# Fitting a helical minibinder to YrkN

A protein surface that mixes aromatic rings, aliphatic side chains and polar groups poses a double problem: a binder must cover the nonpolar parts while giving hydrogen-bond partners to the polar atoms it takes away from water. Such a site spans a helix, strands and loops of YrkN, an uncharacterized protein from Bacillus subtilis.

The target sequence is: MKTKNEPKVILELAKESDLPEFQKKLQEAFAIAVIETFGDCEDGPIPSDNDVQESFNAPGAVVYHILQDGKNVGGAVVRINSQTNHNSLDLFYVSPEYHSQGIGLSAWKAIEAQYPDTVLWETVTPYFEKRNINFYVNKCGFHIVEFYNEHHSNPHMHRNGREDDKPLLNDDDFFRFVKIMKKKD

The starting design, a 90-residue minibinder, is: MIEKFKEFLRELIESGLSPQEAFVEIQNFLLNNANPDSDYGYPMKVWDIVLKKLIDEGGDLETVLEEVMESEEVEELLEEIFAGVDDDNQ

Predicted starting complex, target first:
């Protein structure tokens, strides 16, 4: 049954001064799945501090707060390539106390509406992030196109000049998702 | 839906897909056809079984998928995944 009540959310550009708290909230939201999967958080968060900073600073990056009734309920980082309109969702979280209320889907729809010329959206998530995998496929309309693991490495998984920071958890295995957007009237 | 899934696996056996490609298609099938009210951890358990045999152990695609089709453990998981789902839900 489709949701009858989609909460209304607004995307608000994050200020540079907001980014430390954004990073903390994002990493806290992800830590729940890490603990559920592996029993604890190892040294360092997933995504790492370096990964988050690379996303903030990547060419074409745009950082949004997700607001519901003026309240910050989550955040997103997209990477926009206006020349190709092949865009990516690099980081996306909803604060845990707001999960299961349709906020994630409403936020994704707002992101899609913000970039109507997008030809293709891409995102990735670790193998163990069951909630994100289901969300992208069944709520957002993404399709799994690739599974990366020790026997099938991602040729495009390069850090922007930074040391390859791989946590001790099994996050090296991940799915790549694609959503082909219909350009249309 | 369990029989639809088994027929899908038979099609994969004949498809010429690599083990990696087949694994991806299995994940998409399970997610696309799962009862939306079921625990989304159940597809994950099927994935772990297939991943271990097909990718980690390097099993032959036909042999592994036939074992999956005949597995009592997998069938129990599929019952949870597809509970209440009609065949024409897709």
């Amino acid at each position: 049954m489709k949701t009858k009540n989609e909460p209304k959310v607004i995307l608000e550009l994050a200020k540079e001064s907001d980014l430390p708290e954004f990073q903390k909230k994002l990493q806290e939201a992800f830590a729940i799945a890490v603990i559920e999967t592996f029993g604890d958080c190892e040294d360092g968060p997933i995504p790492s501090d370096n990964d988050v900073q690379e996303s903030f600073n990547a060419p074409g990056a745009v950082v949004y707060h997700i607001l519901q009734d003026g309240k910050n309920v989550g955040g997103a980082v997209v990477r926009i390539n206006s020349q190709t309109n092949h865009n990516s969702l690099d980081l996306f979280y909803v604060s845990p106390e707001y999960h299961s209320q349709g906020i994630g889907l409403s936020a994704w729809k707002a992101i899609e509406a913000q970039y109507p010329d997008t030809v293709l959206w891409e995102t990735v998530t670790p193998y163990f992030e069951k909630r994100n995998i289901n969300f992208y496929v069944n709520k957002c309309g993404f399709h799994i196109v690739e599974f990366y693991n020790e026997h099938h490495s991602n040729p495009h998984m390069h850090r922007n000049g930074r040391e390859d920071d791989k946590p001790l958890l099994n996050d090296d295995d991940f799915f790549r998702f694609v959503k082909i957007m219909k350009k249309k009237d | 839906m369990i029989e639809k899934f088994k027929e899908f696996l038979r099609e994969l056996i004949e498809s010429g897909l690599s083990p990696q490609e087949a694994f991806v298609e299995i994940q998409n099938f399970l997610l696309n056809n799962a009862n939306p009210d079921s625990d989304y951890g159940y597809p994950m358990k099927v994935w772990d079984i297939v991943l271990k045999k097909l990718i980690d152990e390097g099993g032959d695609l036909e042999t592994v998928l036939e074992e999956v089709m005949e597995s009592e453990e997998v069938e129990e998981l599929l019952e949870e995944i597809f509970a209440g789902v009609d065949d024409d839900n897709q």

However plausible, the structures and binding effects described here are predictions, not measurements.

Each round alters the baseline, the best design so far, and is compared with it. Substitutions carry forward only when a variant becomes the new baseline. Every residue cited with a number above 100 belongs to the target, and the rest belong to the binder.

## Helix 2 against the target's strand and helix

Round 1 combines V24K and N32V. The binder's Val24 rests on the target strand at Ile144, Val145 and Glu146, while Asn32 only grazes Val137 and Asn138. By prediction, this is probably a worse binder. No reliable bound structure emerges. Burying a lysine's charge may be costly, but the two substitutions cannot be judged separately.

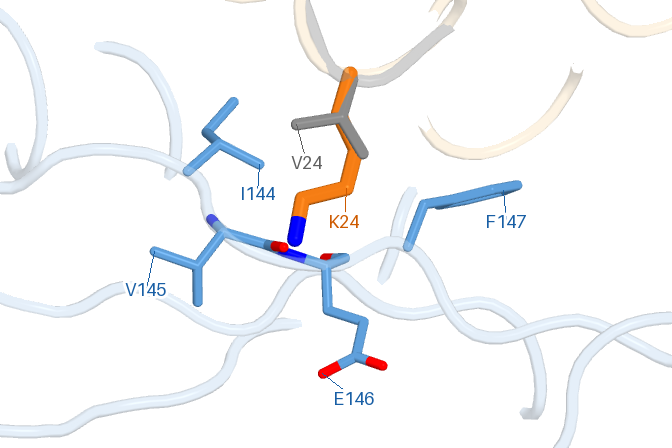
V24K, overlaid on the baseline pose, with the old side chain gray, the new one orange and target residues Ile144 to Phe147 blue. These views use one predicted model apiece and draw its polar contacts as dashes; the text goes by what most predictions agree on, which may be fewer bonds.

Round 2 tests L31N. Leu31 lies against the target's Val137, and its backbone hydrogen-bonds to Asn138. The computed verdict is an impaired binder. The variant's placement is uncertain, though a small amide is presumably a poor replacement for leucine's hydrocarbon surface.

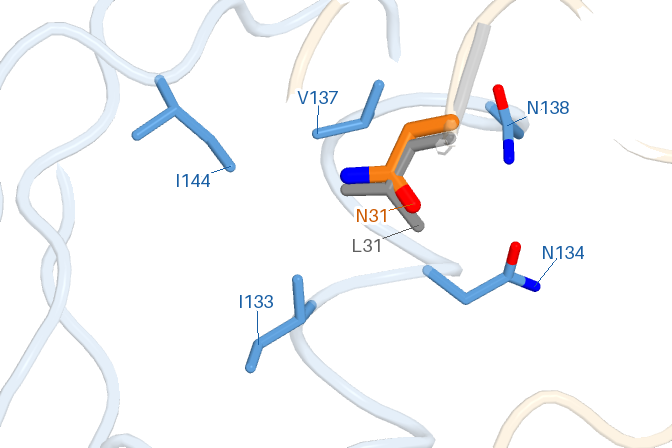
L31N, overlaid on the baseline pose, near target Val137 and Asn138.

Round 3 pairs V24L with L31F, enlarging the residues that meet the target strand and Val137, respectively. Predicted binding worsens. With no dependable model of the complex, crowding at either position is only a possibility.

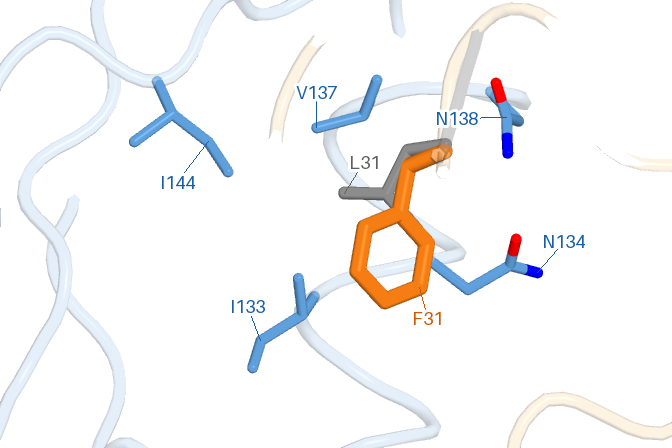
L31F, overlaid on the baseline pose, near target Ile133, Val137 and Ile144.

## The far end of helix 3

Round 4 introduces I55V, trimming one carbon from a side chain that touches the target's His151. The prediction is that this probably weakens binding. The new contacts cannot be assigned, but valine may fall short of the histidine ring.

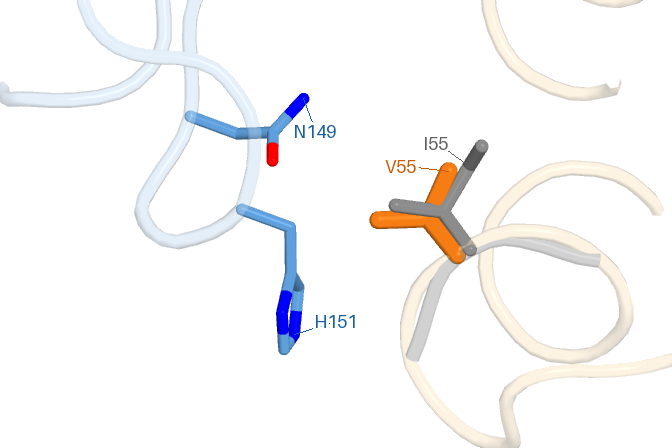
I55V, overlaid on the baseline pose, near target Asn149 and His151.

Round 5 makes the neighboring substitution D56L. Asp56 has only a glancing contact with His151. The modelled verdict is impaired binding, with no settled pose. So slight an original contact does not explain the result.

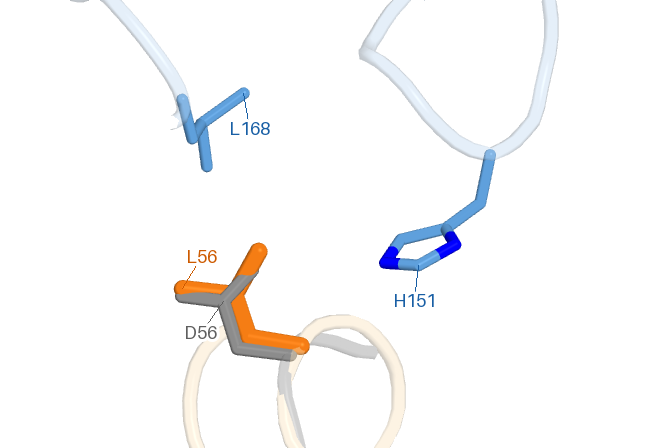
D56L beside target His151 and Leu168.

Round 6 tries I55H, replacing the isoleucine against His151 with a polar ring. Computed binding worsens, and the geometry is unresolved. Taken with I55V, this suggests that both the length and the nonpolar character of isoleucine matter in the starting design.

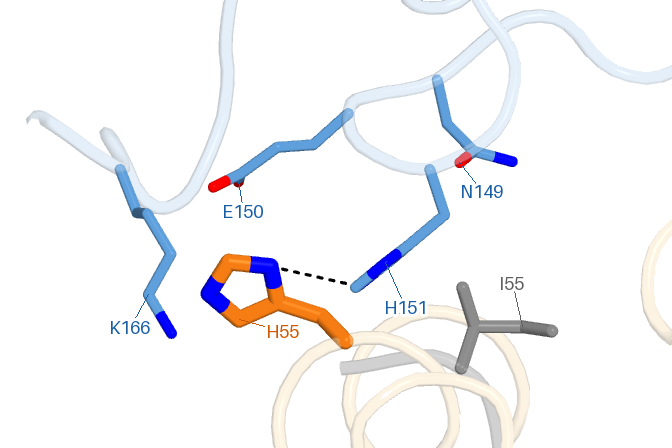
I55H beside target Asn149, Glu150, His151 and Lys166.

## The middle of helix 2

Round 7 lengthens an amide with N28Q. Asn28 sits against the target's His143 and Ile144 and hydrogen-bonds to the Ile144 backbone. The variant is probably a poorer binder, according to the prediction. No trustworthy pose results, but an extra methylene could push the amide out of register with its partner.

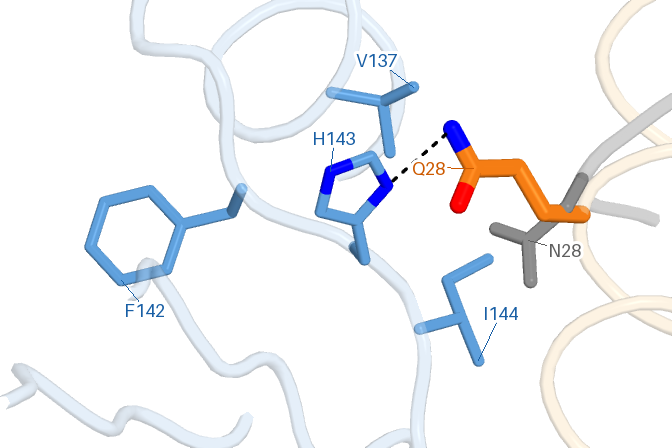
N28Q beside target Val137, Phe142, His143 and Ile144.

Round 8 applies V24M alone, at the valine covering Ile144, Val145 and Glu146. The predicted verdict is an impaired binder, whose position on the target is unclear. Lysine, leucine and methionine all reach farther than valine, so space may be limited here, although only methionine is tested on its own.

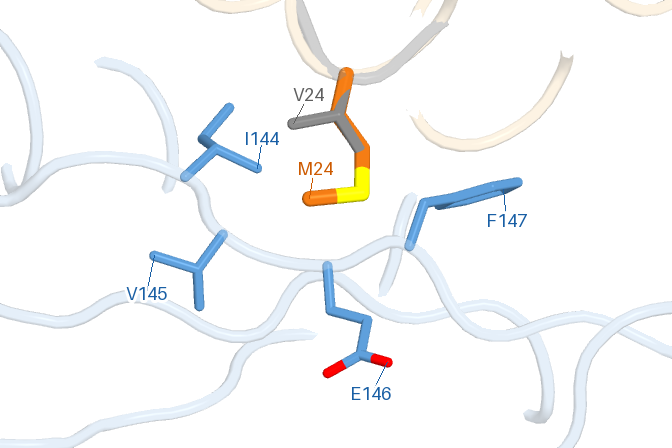
V24M, overlaid on the baseline pose, near target Ile144 to Phe147.

Round 9 joins N28L to L51Q. Asn28 supplies the hydrogen bond to Ile144, and Leu51 in helix 3 leans on the target's Phe147. Modelled binding declines, and the complex is poorly defined. One substitution removes a hydrogen-bonding group and the other makes a nonpolar contact polar, so either could be responsible.

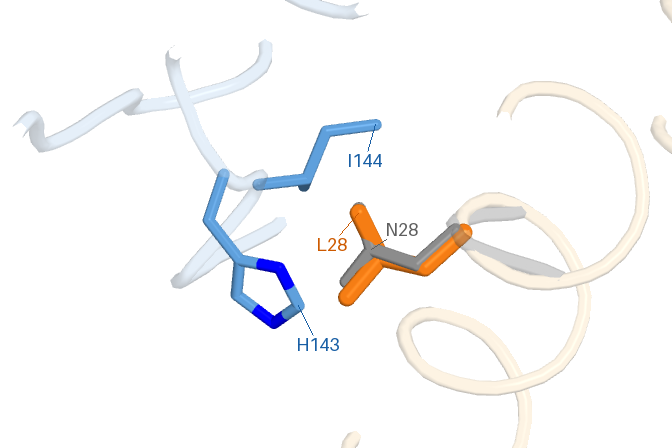
N28L, overlaid on the baseline pose, near target His143 and Ile144.

Round 10 makes the substitution Q27V, where glutamine lies against the target's Phe175. By prediction, this is probably a far better binder, and it becomes the baseline. Val27 keeps the Phe175 contact, while the binder's Phe23 now reaches Tyr127, Val24 reaches Phe147 and Met44 reaches Phe128. A compact hydrocarbon likely suits the aromatic ring better than an amide that must shed water, and it may let the surrounding side chains settle closer.

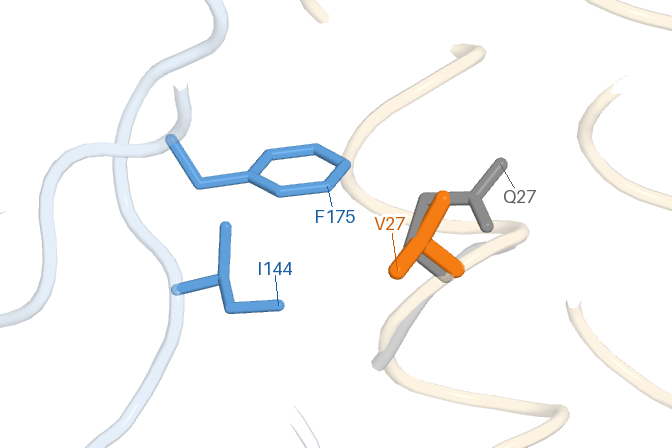
Q27V beside target Ile144 and Phe175.

## The Tyr127 loop and the adjoining target helix

Round 11 tests D48H in helix 3. In the current baseline, Asp48 hydrogen-bonds to the target's Tyr127 through both side chain and backbone. The computed verdict is a severely impaired binder. His48 touches the tyrosine but makes neither bond, and Phe23, Met44 and Trp47 lose their packing against it. A new hydrogen bond from Trp47 to the Tyr127 backbone and a contact between Ile55 and Asn149 do not compensate. Aspartate appears to hold the tyrosine where other binder residues can reach it.

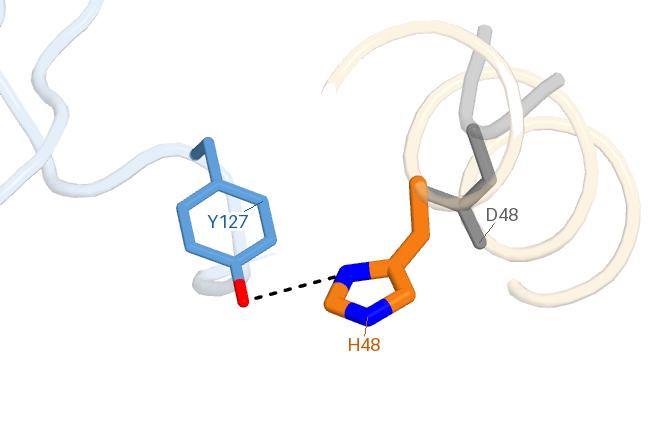
D48H beside target Tyr127.

Round 12 introduces L31Y at the leucine that meets Val137 and bonds through its backbone to Asn138. Predicted binding worsens. Tyr31 retains both interactions and adds Ile133 and Asn134, and Val27 gains Ile144. However, Tyr127 loses its hydrogen bonds to Asp48 and its contact with Phe23. The larger ring may shift the binder, buying local packing at the expense of more valuable interactions elsewhere.

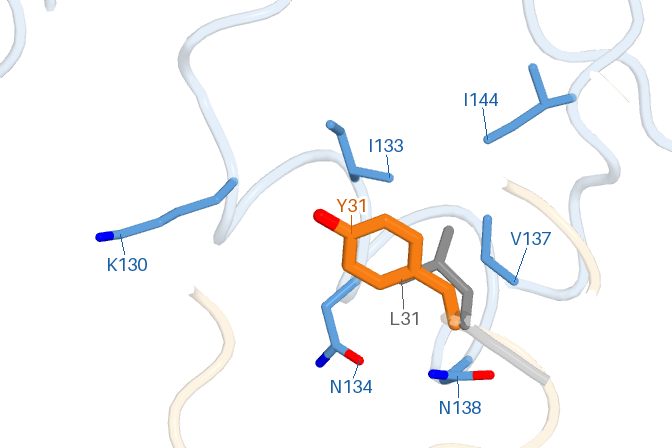
L31Y beside target Ile133, Asn134, Val137 and Asn138.

Round 13 combines N32K and M44F. Asn32 merely brushes Val137 and Asn138, whereas Met44 in helix 3 contacts Tyr127, Phe128 and Lys130. The prediction points to a better binder, and both substitutions enter the baseline. Lys32 lies along Val137 and hydrogen-bonds to His143, while Phe44 keeps methionine's partners. Lysine's reach and phenylalanine's broad, rigid face could each help, but neither can be credited alone.

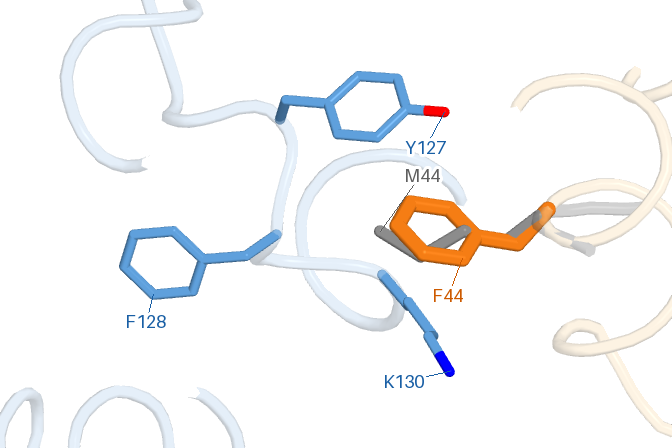
M44F beside target Tyr127, Phe128 and Lys130.

Round 14 couples V24I with the reversion F44M. Val24 spans the strand from Ile144 to Phe147, and Phe44 meets Tyr127, Phe128 and Lys130. The modelled verdict is impaired binding. Both replacements keep those partners, but Tyr40, in a binder loop, loses contact with the target's Arg131. Extra bulk at position 24, loss of the ring at 44, or both may account for the decline.

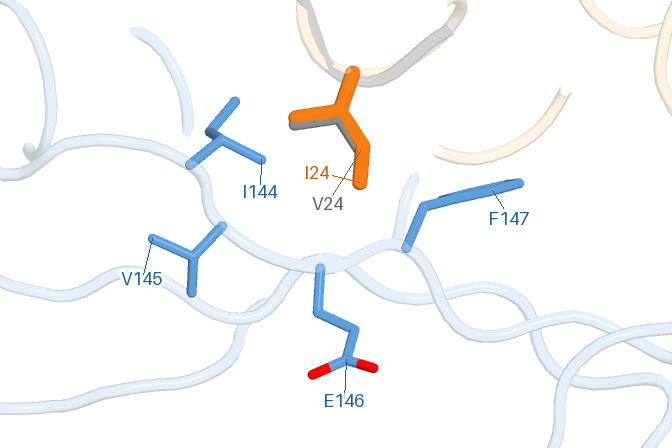
V24I beside target Ile144, Val145, Glu146 and Phe147.

## The contact face of helix 3

Round 15 tries L51K, where leucine touches the target's Tyr127 and Phe147. Predicted binding holds, and the baseline keeps leucine. Lys51 preserves both contacts and forms a salt bridge with Asp173. Its methylene chain probably stands in for leucine, while the ion pair may only repay the cost of taking the charges out of water.

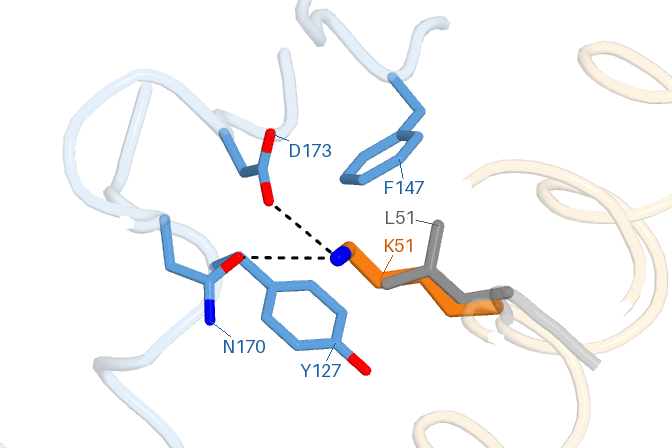
L51K beside target Tyr127, Phe147 and Asp173.

Round 16 makes the substitution W47A, removing an indole that rests on Tyr127 and Ile133. By prediction, this is probably a better binder, and it becomes the baseline. Ala47 scarcely reaches Tyr127, but Val27 gains Ile144, and Phe44 trades Tyr127 for Ile133. Leu31 loses its contact with Ile133, and Gln20 its hydrogen bond to Asn149. These mixed changes do not clearly explain the gain. Removing bulk may let the helices seat more comfortably, and alanine itself favors a helical backbone.

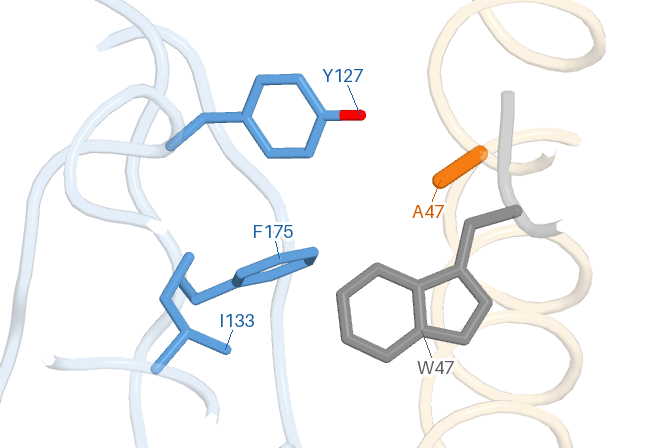
W47A beside target Tyr127, Ile133 and Phe175.

Round 17 tests F44L, with the phenylalanine now lying against Lys130 and Ile133. The computed verdict is an equivalent binder, so Phe44 stays. Leu44 retains only the Lys130 contact, which suggests that an aromatic ring is dispensable here in this baseline.

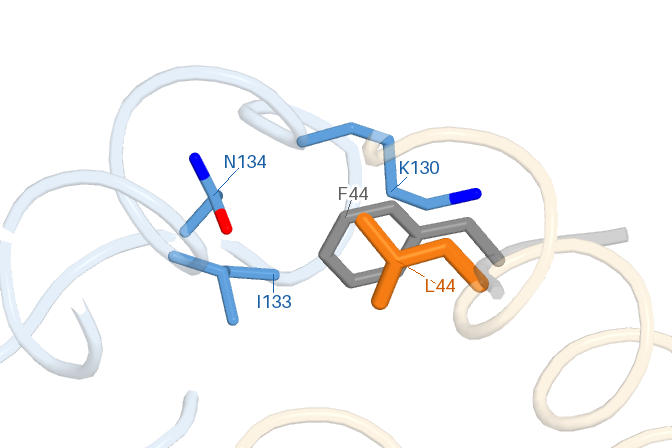
F44L beside target Lys130, Ile133 and Asn134.

Round 18 introduces L51P at the leucine touching Tyr127 and Phe147. Modelled binding worsens. Pro51 only skims Phe147, and the Asp48 backbone loses its hydrogen bond to Tyr127, although Phe44 regains contact with that tyrosine. Proline lacks the reach of leucine or lysine and, having no backbone NH, probably distorts the helix.

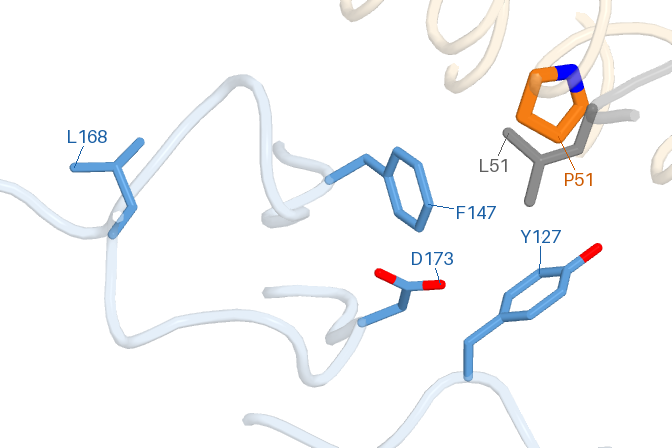
L51P beside target Tyr127, Phe147, Leu168 and Asp173.

## The interface as a whole

The best design is the round 16 variant, which carries Q27V, N32K, M44F and W47A. It is predicted to bind far better than the start, with a confidently modelled interface.

Its sequence is: MIEKFKEFLRELIESGLSPQEAFVEIVNFLLKNANPDSDYGYPFKVADIVLKKLIDEGGDLETVLEEVMESEEVEELLEEIFAGVDDDNQ

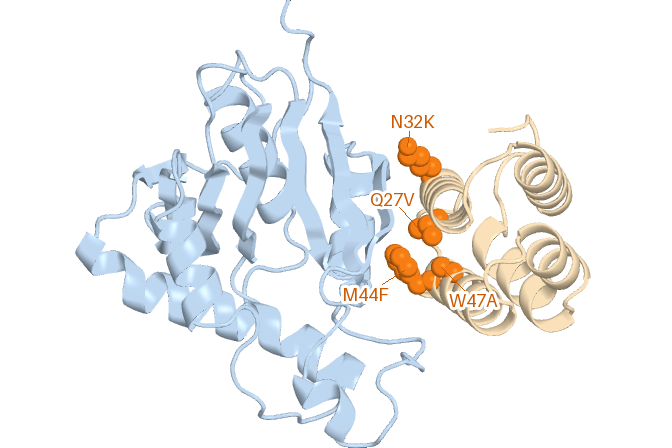
The final complex, with the target pale blue, the binder pale orange and the side chains that differ from the start as orange spheres.

Along binder helix 2, the predictions favor a nonpolar face of closely matched size. Phe23 meets the target's Tyr127, Phe147 and Phe175, valines at 24 and 27 cover the strands, and Leu31 rests on Val137. Polar links flank this face: Asn28 bonds to His143 and the Ile144 backbone, and Asp48 in helix 3 bonds to Tyr127 and forms a salt bridge with Lys130. The binder's Tyr40 covers Lys130, Arg131 and Asn134 on the target helix.

The predictions also favor alanine over tryptophan at position 47, and Lys32 and Phe44 as a pair, although leucine serves about equally at 44 once Ala47 is present. Position 51 accepts leucine or lysine, both of which lay hydrocarbon against the target's rings.

The changes they disfavor are longer side chains at 24, asparagine or tyrosine at 31, a longer amide at 28, proline at 51 and, most strongly, histidine in place of Asp48. In the starting design, they also prefer Ile55 and Asp56 to the replacements tried.